The target is a calcium-binding protein from Microcystis.

Target sequence: MADFYGTSGNNTINRIGSNTNDRLFGLNGNDTLTGGNGNDWLQGASGGAGTTAHIDLDVLLGGGGTDYYVLGTGNTSFYMSSGYATLREFDIRYDWVVLANGIDYYSSRIQLQTINISGGSAADTLISLDGNLIGVIEDRNFTTVDRGQLFLNSNQVTQGW

Starting minibinder: MSELTKELFRMAEEGLFNSAMFNIAKKLYKEVKDKKEKEALLLIIEAFEKGKSPNWILALTQHYKDIVEENEK

Structure prediction before any mutation:
């Protein structure tokens, strides 16, 4: 298990071809995180309500294995005021969207919607928390899946993150 | 791309999701001819009208930007 940290600027952390379980932390800025193989923790943001000078548009790609696309940890939800995460090549059979503790993902606090816009791309799943868009799952329509197959709260993750 | 289009994208990048951005989106909607561009602009306009959060408007604006950039290839 290795930890990889970005900076407050726009970073790319690319572990393609890695077979290790990696933890990638983009921190502030518009970051691109690629986990590679293995079971990876992909955390684009460092949390907290946004700063006035900062948009946090992150792109997360877990790759092979069971990957954790992190939209919140502990009692902190990311992306509540400035920016959102784009989750690429999400595989619901193995991957998870991680939310802060105490968020009941079966409740109306979590809303899932699709945008079906022309241009030939498959529908996306837009994830909102309390009316704020926090994530976009590319090219997947998960609006009708059992949310227990999609979401975990941060304290439910057994990998020891 | 037009000057209004550039200004829309600048405002989104700066987090300025205000009445000026809304008015620019409405003006662009009347001006653009491309069907996909008009549809994307309408989504932005409707998001403002419904009081959607800034991140919603940002995501729809990024979508419009993708269409504009594709059309300029």

Every structure and every effect on binding described here is a computer prediction rather than a measurement.

The first candidate changes the binder by A59→F and is superior to the starting design by the score. Position 59 lies in the binder's fourth helix, where alanine reaches only target Y84. Phenylalanine keeps that contact and extends to target L126, L133 and V136, all on strands. The ring probably fills a hydrophobic hollow that a methyl group leaves mostly empty. This candidate becomes the template, the running best on which further substitutions are made and against which they are judged.

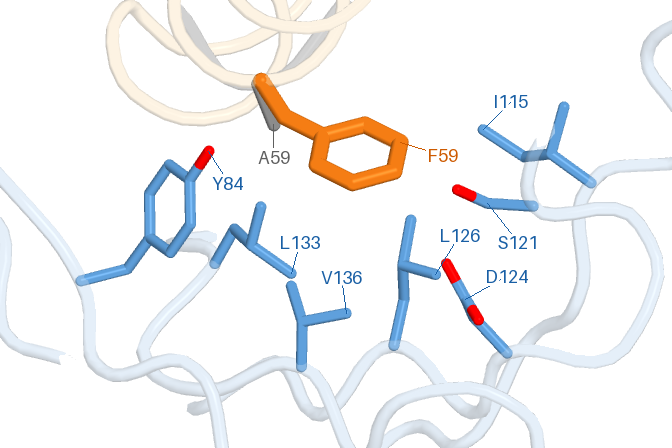
A59→F beside target Y84, L126, L133 and V136, with the old side chain in gray, the new one in orange and target residues in blue. The close-ups each come from a single predicted structure, whose polar contacts are dashed; only those that persist from model to model count as bonds in the text.

The next candidate combines K36→R, N55→Q and H63→A, and the score puts it level with the template. In helix 3, R36 and the unchanged E39 gain hydrogen bonds to the backbone of target S118. In helix 4, N55 hydrogen-bonds to the backbone of target Y79, G83 and L133, whereas the longer glutamine keeps only the bond to Y79 while resting against nearby residues. Alanine at 63 gives up most of the histidine's contact with target I117. Gains and losses may cancel, and none of the three is kept.

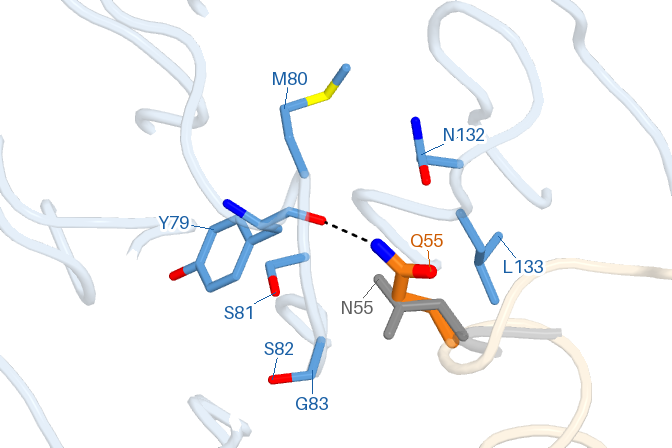
N55→Q among target Y79, S82, G83, N132 and L133.

With E13→Q, in helix 1, the score is essentially unchanged. The glutamate only grazes target I55, and the glutamine brushes target N30, I55 and L57 just as lightly, while binder L43 loses its contact with target I117. Removing this peripheral charge seems to matter little here, and the template stays.

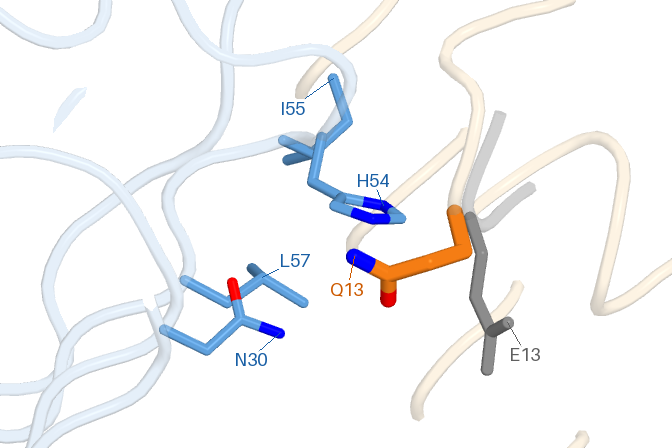
E13→Q near target N30, I55 and L57.

L60→I also ties with the template. Neither side chain at this helix 4 position makes a lasting contact with the target, so exchanging one isomer for the other offers the interface nothing new. Leucine remains.

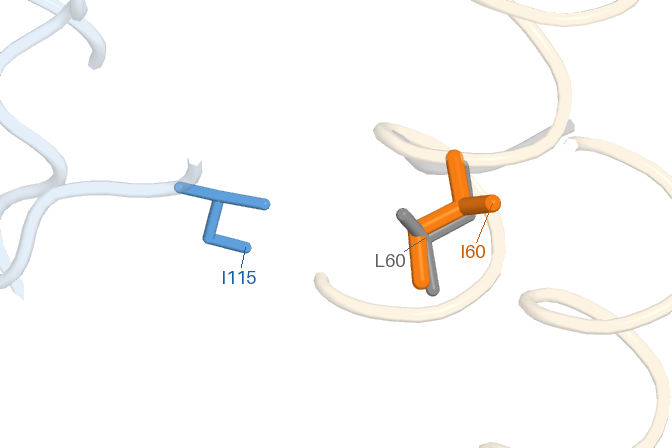
L60→I with target I115.

F59→H gives a candidate that is far inferior by the score. No reliable bound arrangement is predicted, so there are no new contacts to inspect. Histidine is aromatic, but it is smaller and much more polar than phenylalanine. Burying its ring nitrogens among target Y84, L126, L133 and V136 is probably costly.

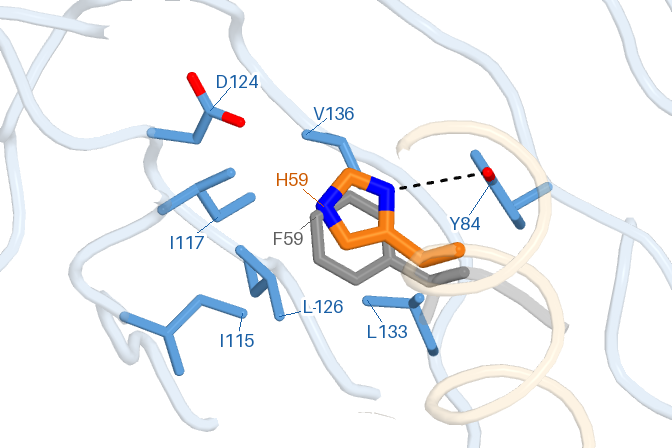
F59→H with target Y84, L126, L133 and V136.

Together, N55→S, F59→L and L60→A are far inferior to the template by the score, and the binder's placement becomes uncertain. Serine is probably too short to reproduce the asparagine's hydrogen bonds to the target backbone, and leucine offers the hollow less surface than phenylalanine. Alanine replaces a residue with no steady target contact. The loss cannot be assigned to any one of them.

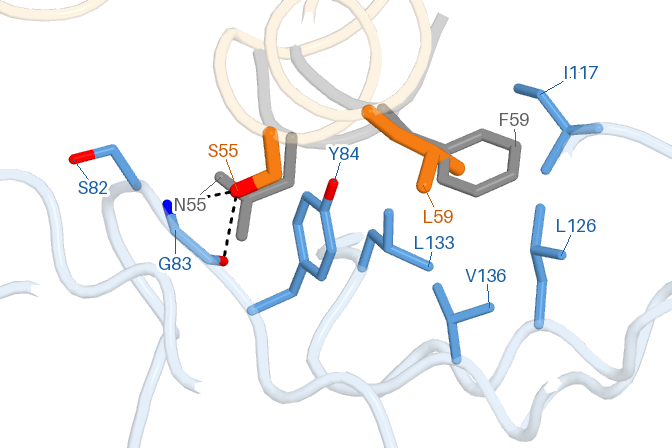
F59→L and N55→S with target G83, Y84, L126, L133 and V136.

The pair S53→T and F59→N is likewise far inferior by the score, with no dependable model of the complex. S53, in the loop before helix 4, only skims target G131, N132 and L133 in this template. The likelier cause is the small polar amide replacing the ring in the hydrophobic hollow, which would agree with the histidine result, though threonine is not tested alone.

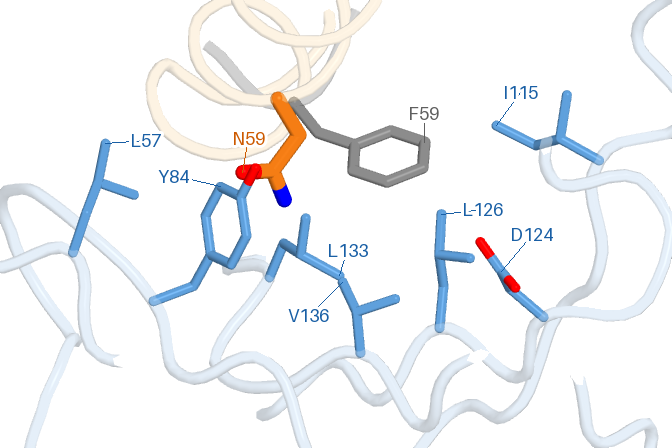
F59→N, laid onto the template's pose, with target Y84, L126, L133 and V136.

Q62→V leaves the score about where it is. Further along helix 4, the glutamine lies against target L57, while the shorter valine hardly reaches L57 or Y84. Extra hydrophobicity apparently brings little without the length to use it, and the substitution is dropped.

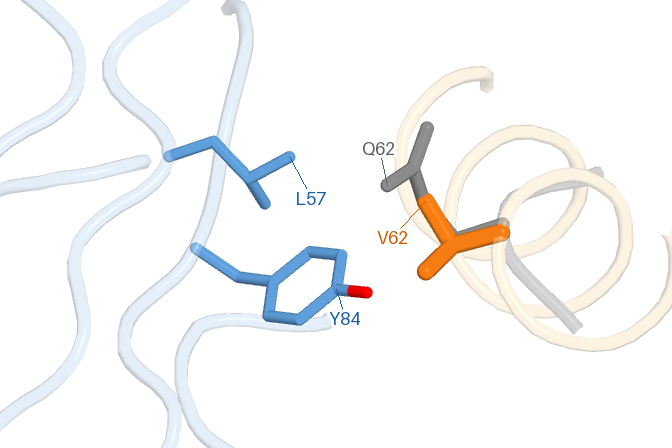
Q62→V near target L57 and Y84.

The candidate carrying G15→A, L60→F and Q62→M is far superior by the score. F60 reaches target I115, giving this position a contact that neither leucine nor isoleucine makes. M62 lies against target L57 as the glutamine does, but with a nonpolar chain that should suit a leucine better. A15, in a loop, touches target I55 and S82 only lightly, though it may stiffen the backbone. Elsewhere, binder S53 gains a hydrogen bond to target N132, and binder N55 settles against target S82. The individual contributions are unknown, and all three substitutions enter the new template.

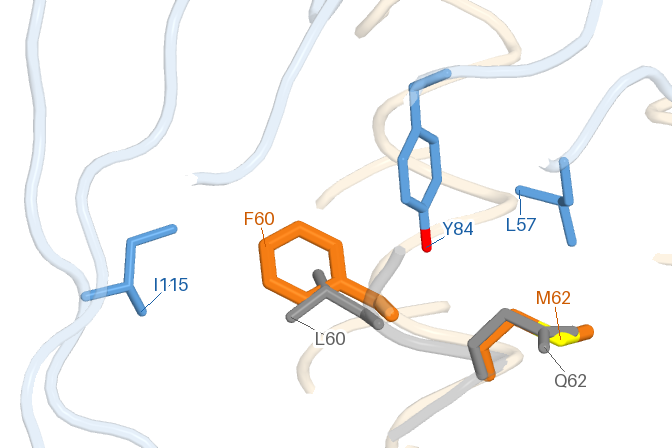
Q62→M and L60→F with target L57, Y84 and I115.

Combining N55→M with F59→I produces a candidate far inferior by the score, for which no convincing pose emerges. In the current template, N55 bonds to target N132 as well as to the backbone of Y79, G83 and L133, and methionine has no amide to do this. F59 now also touches target I117, and the shorter, branched isoleucine is unlikely to cover the same surface. Either substitution, or both, could be responsible.

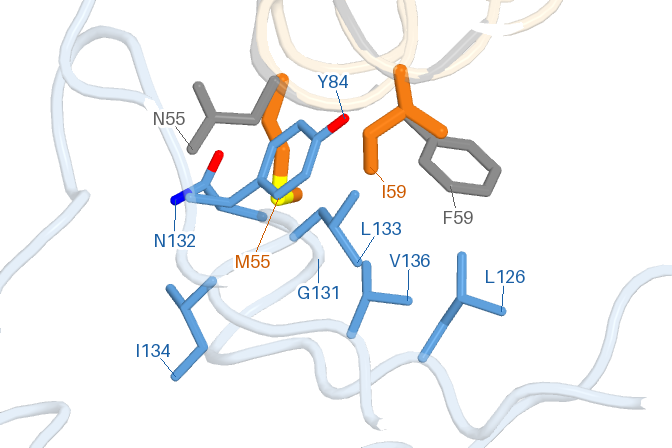
N55→M and F59→I, laid onto the template's pose, with target Y84, L126, N132, L133 and V136.

E13→H paired with E39→N is far inferior by the score. The template has a backbone-to-backbone hydrogen bond between binder E13 and target I55, whereas H13 merely grazes target N30 and I55. In helix 3, E39 hydrogen-bonds to target S118, and the shorter, neutral asparagine has no stable contact at all. Two outlying attachments are thus loosened together, but the contacts do not show which matters or why the drop is so large.

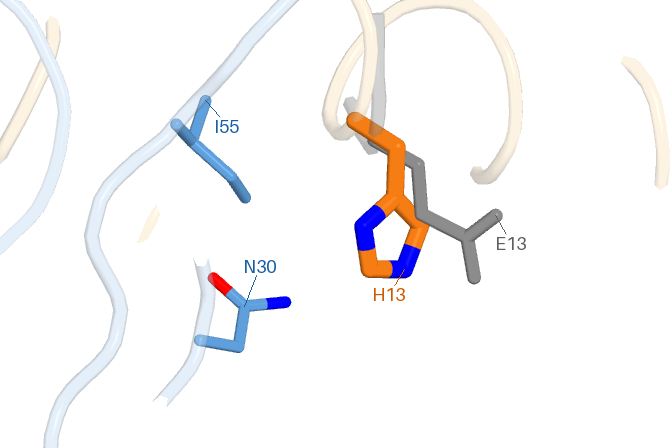
E13→H near target N30 and I55.

For E13→W with N55→G, the result is again far inferior by the score, and the binder has no well-defined position on the target. Glycine removes the whole side chain that bonds to the target backbone, and it tends to destabilize helices. Tryptophan may also be too bulky beside target I55. Their effects cannot be separated.

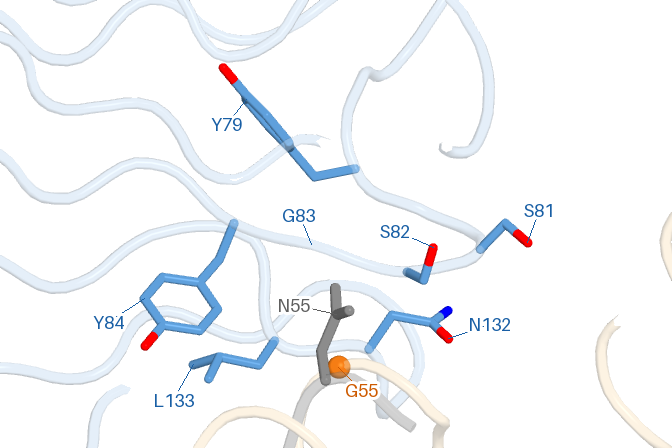
N55→G with target Y79, G83, N132 and L133.

E14→Q makes no real difference to the score. At the end of helix 1, the glutamate faintly touches target A53, while the glutamine rests against target H54. This added contact at the rim brings no predicted benefit, so E14 stays.

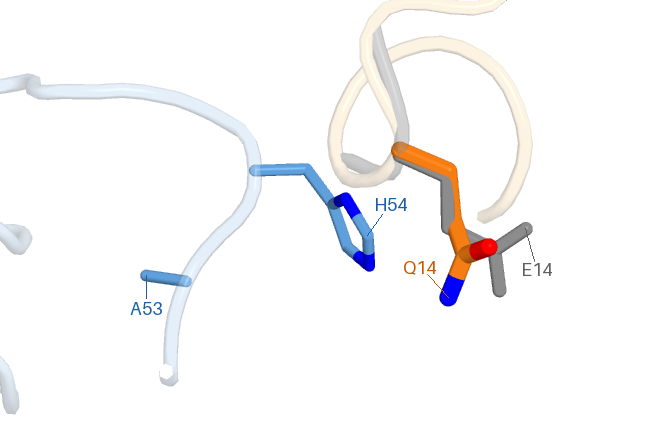
E14→Q beside target A53 and H54.

The F59→W candidate is inferior by the score. Tryptophan retains target Y84, I117, L126 and L133 and adds I115, but it loses V136. The hydrogen bond from binder S53 to target N132 also disappears. The larger ring system seems to sit differently in the hollow and may nudge the neighboring loop.

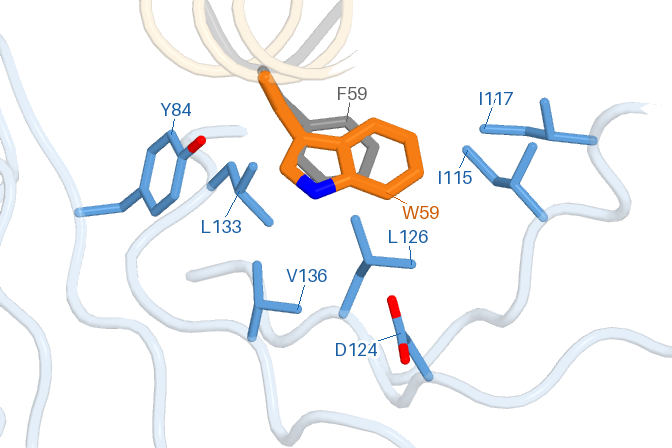
F59→W among target Y84, I115, I117, L126, L133 and V136.

F59→L, this time alone, is inferior by the score as well. Leucine still meets target Y84, I117, L126 and L133 but falls short of V136, and binder W56 loses its contact with target I115. A hydrophobic side chain can evidently preserve the pose here, yet phenylalanine appears to fill the space better than either leucine or tryptophan.

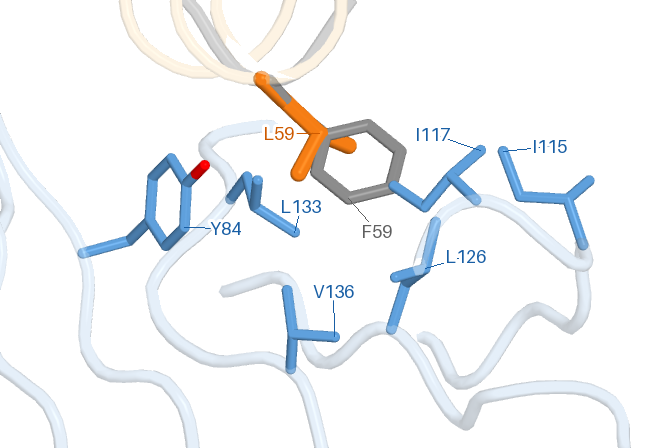
F59→L among target Y84, I117, L126, L133 and V136.

By the score, S53→A is on a par with the template. Alanine still leans on target N132 but cannot form the serine's hydrogen bond. Binder N55 gains a bond to the backbone of target S81 while easing away from S82 and G83. The serine's bond therefore looks dispensable, or readily compensated, and its loss is unlikely to explain the tryptophan result by itself. The template keeps S53.

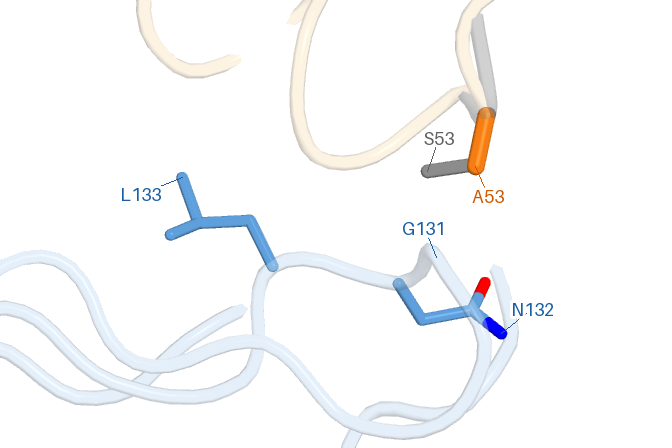
S53→A beside target G131, N132 and L133.

W56→V together with F59→Y is inferior by the score. In helix 4, W56 spreads over target Q113, I115, L126 and L133 and hydrogen-bonds to the backbone of G131, whereas valine keeps only a glancing contact with L133. Tyrosine preserves all the phenylalanine's contacts and adds a hydrogen bond to target D124. Binder N55 and F60 pick up target Y84 and I117 respectively, while S53 lets go of target N132. Losing the broad indole is the more plausible cause, but the pairing leaves tyrosine's own effect open.

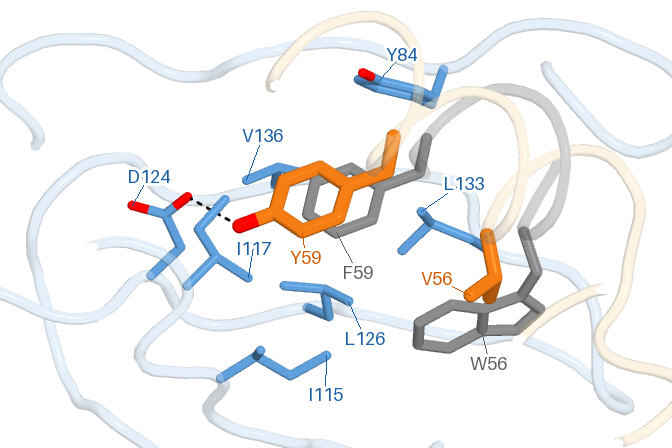
F59→Y and W56→V with target Y84, I115, D124, L126, L133 and V136.

The candidate with E13→Q and P54→N is superior by the score, and both substitutions are kept. Q13 nestles against target I55, replacing the backbone hydrogen bond that E13 makes there. At the start of helix 4, N54 skims target S81 and S82 much as the proline does. These contacts do little to explain the gain. E13→Q alone is neutral on the earlier template, so the benefit may come from P54→N, from the pair, or from the changed surroundings of Q13.

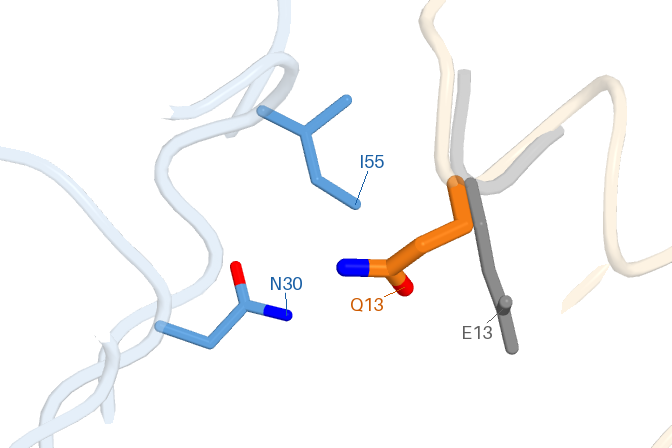
E13→Q near target N30 and I55.

That candidate is the best overall. It carries E13→Q, G15→A, P54→N, A59→F, L60→F and Q62→M, has a confidently predicted interface, and is far superior to the starting design by the score.

Final design: MSELTKELFRMAQEALFNSAMFNIAKKLYKEVKDKKEKEALLLIIEAFEKGKSNNWILFFTMHYKDIVEENEK

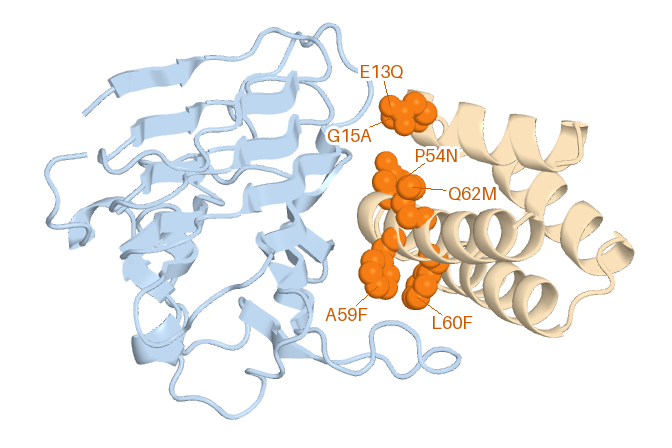
The whole final complex, with the target in pale blue, the binder in pale orange and side chains that differ from the start as orange spheres.

Against this target, the predictions favor a helix that lays large hydrophobic side chains across the exposed strands. The clearest preference is for phenylalanine at binder position 59, among target Y84, I117, L126, L133 and V136. Alanine, leucine and tryptophan are each inferior there, and histidine is far inferior. Beside it, the models favor a broad aromatic at 56, covering target Q113, I115, L126 and L133. They also favor an amide at 55 that can bond to the target backbone at Y79, G83 and L133. Asparagine does this most fully and glutamine seems tolerated, while every candidate with serine, methionine or glycine there loses its pose, though always alongside other substitutions.

Around that core, binder L58 meets target I55 and Y84, M62 meets target L57, and L43 and H63 meet target I117. F60 and M62 are favored as a group with A15, and Q13 as a pair with N54. Binder E39 bonds to target S118 and is prudent to keep, while positions 14 and 53 tolerate the modest changes tried. The predictions chiefly warn against putting a small or polar side chain in the hydrophobic hollow, shrinking the aromatic next to it, or removing the amide that grips the target's backbone.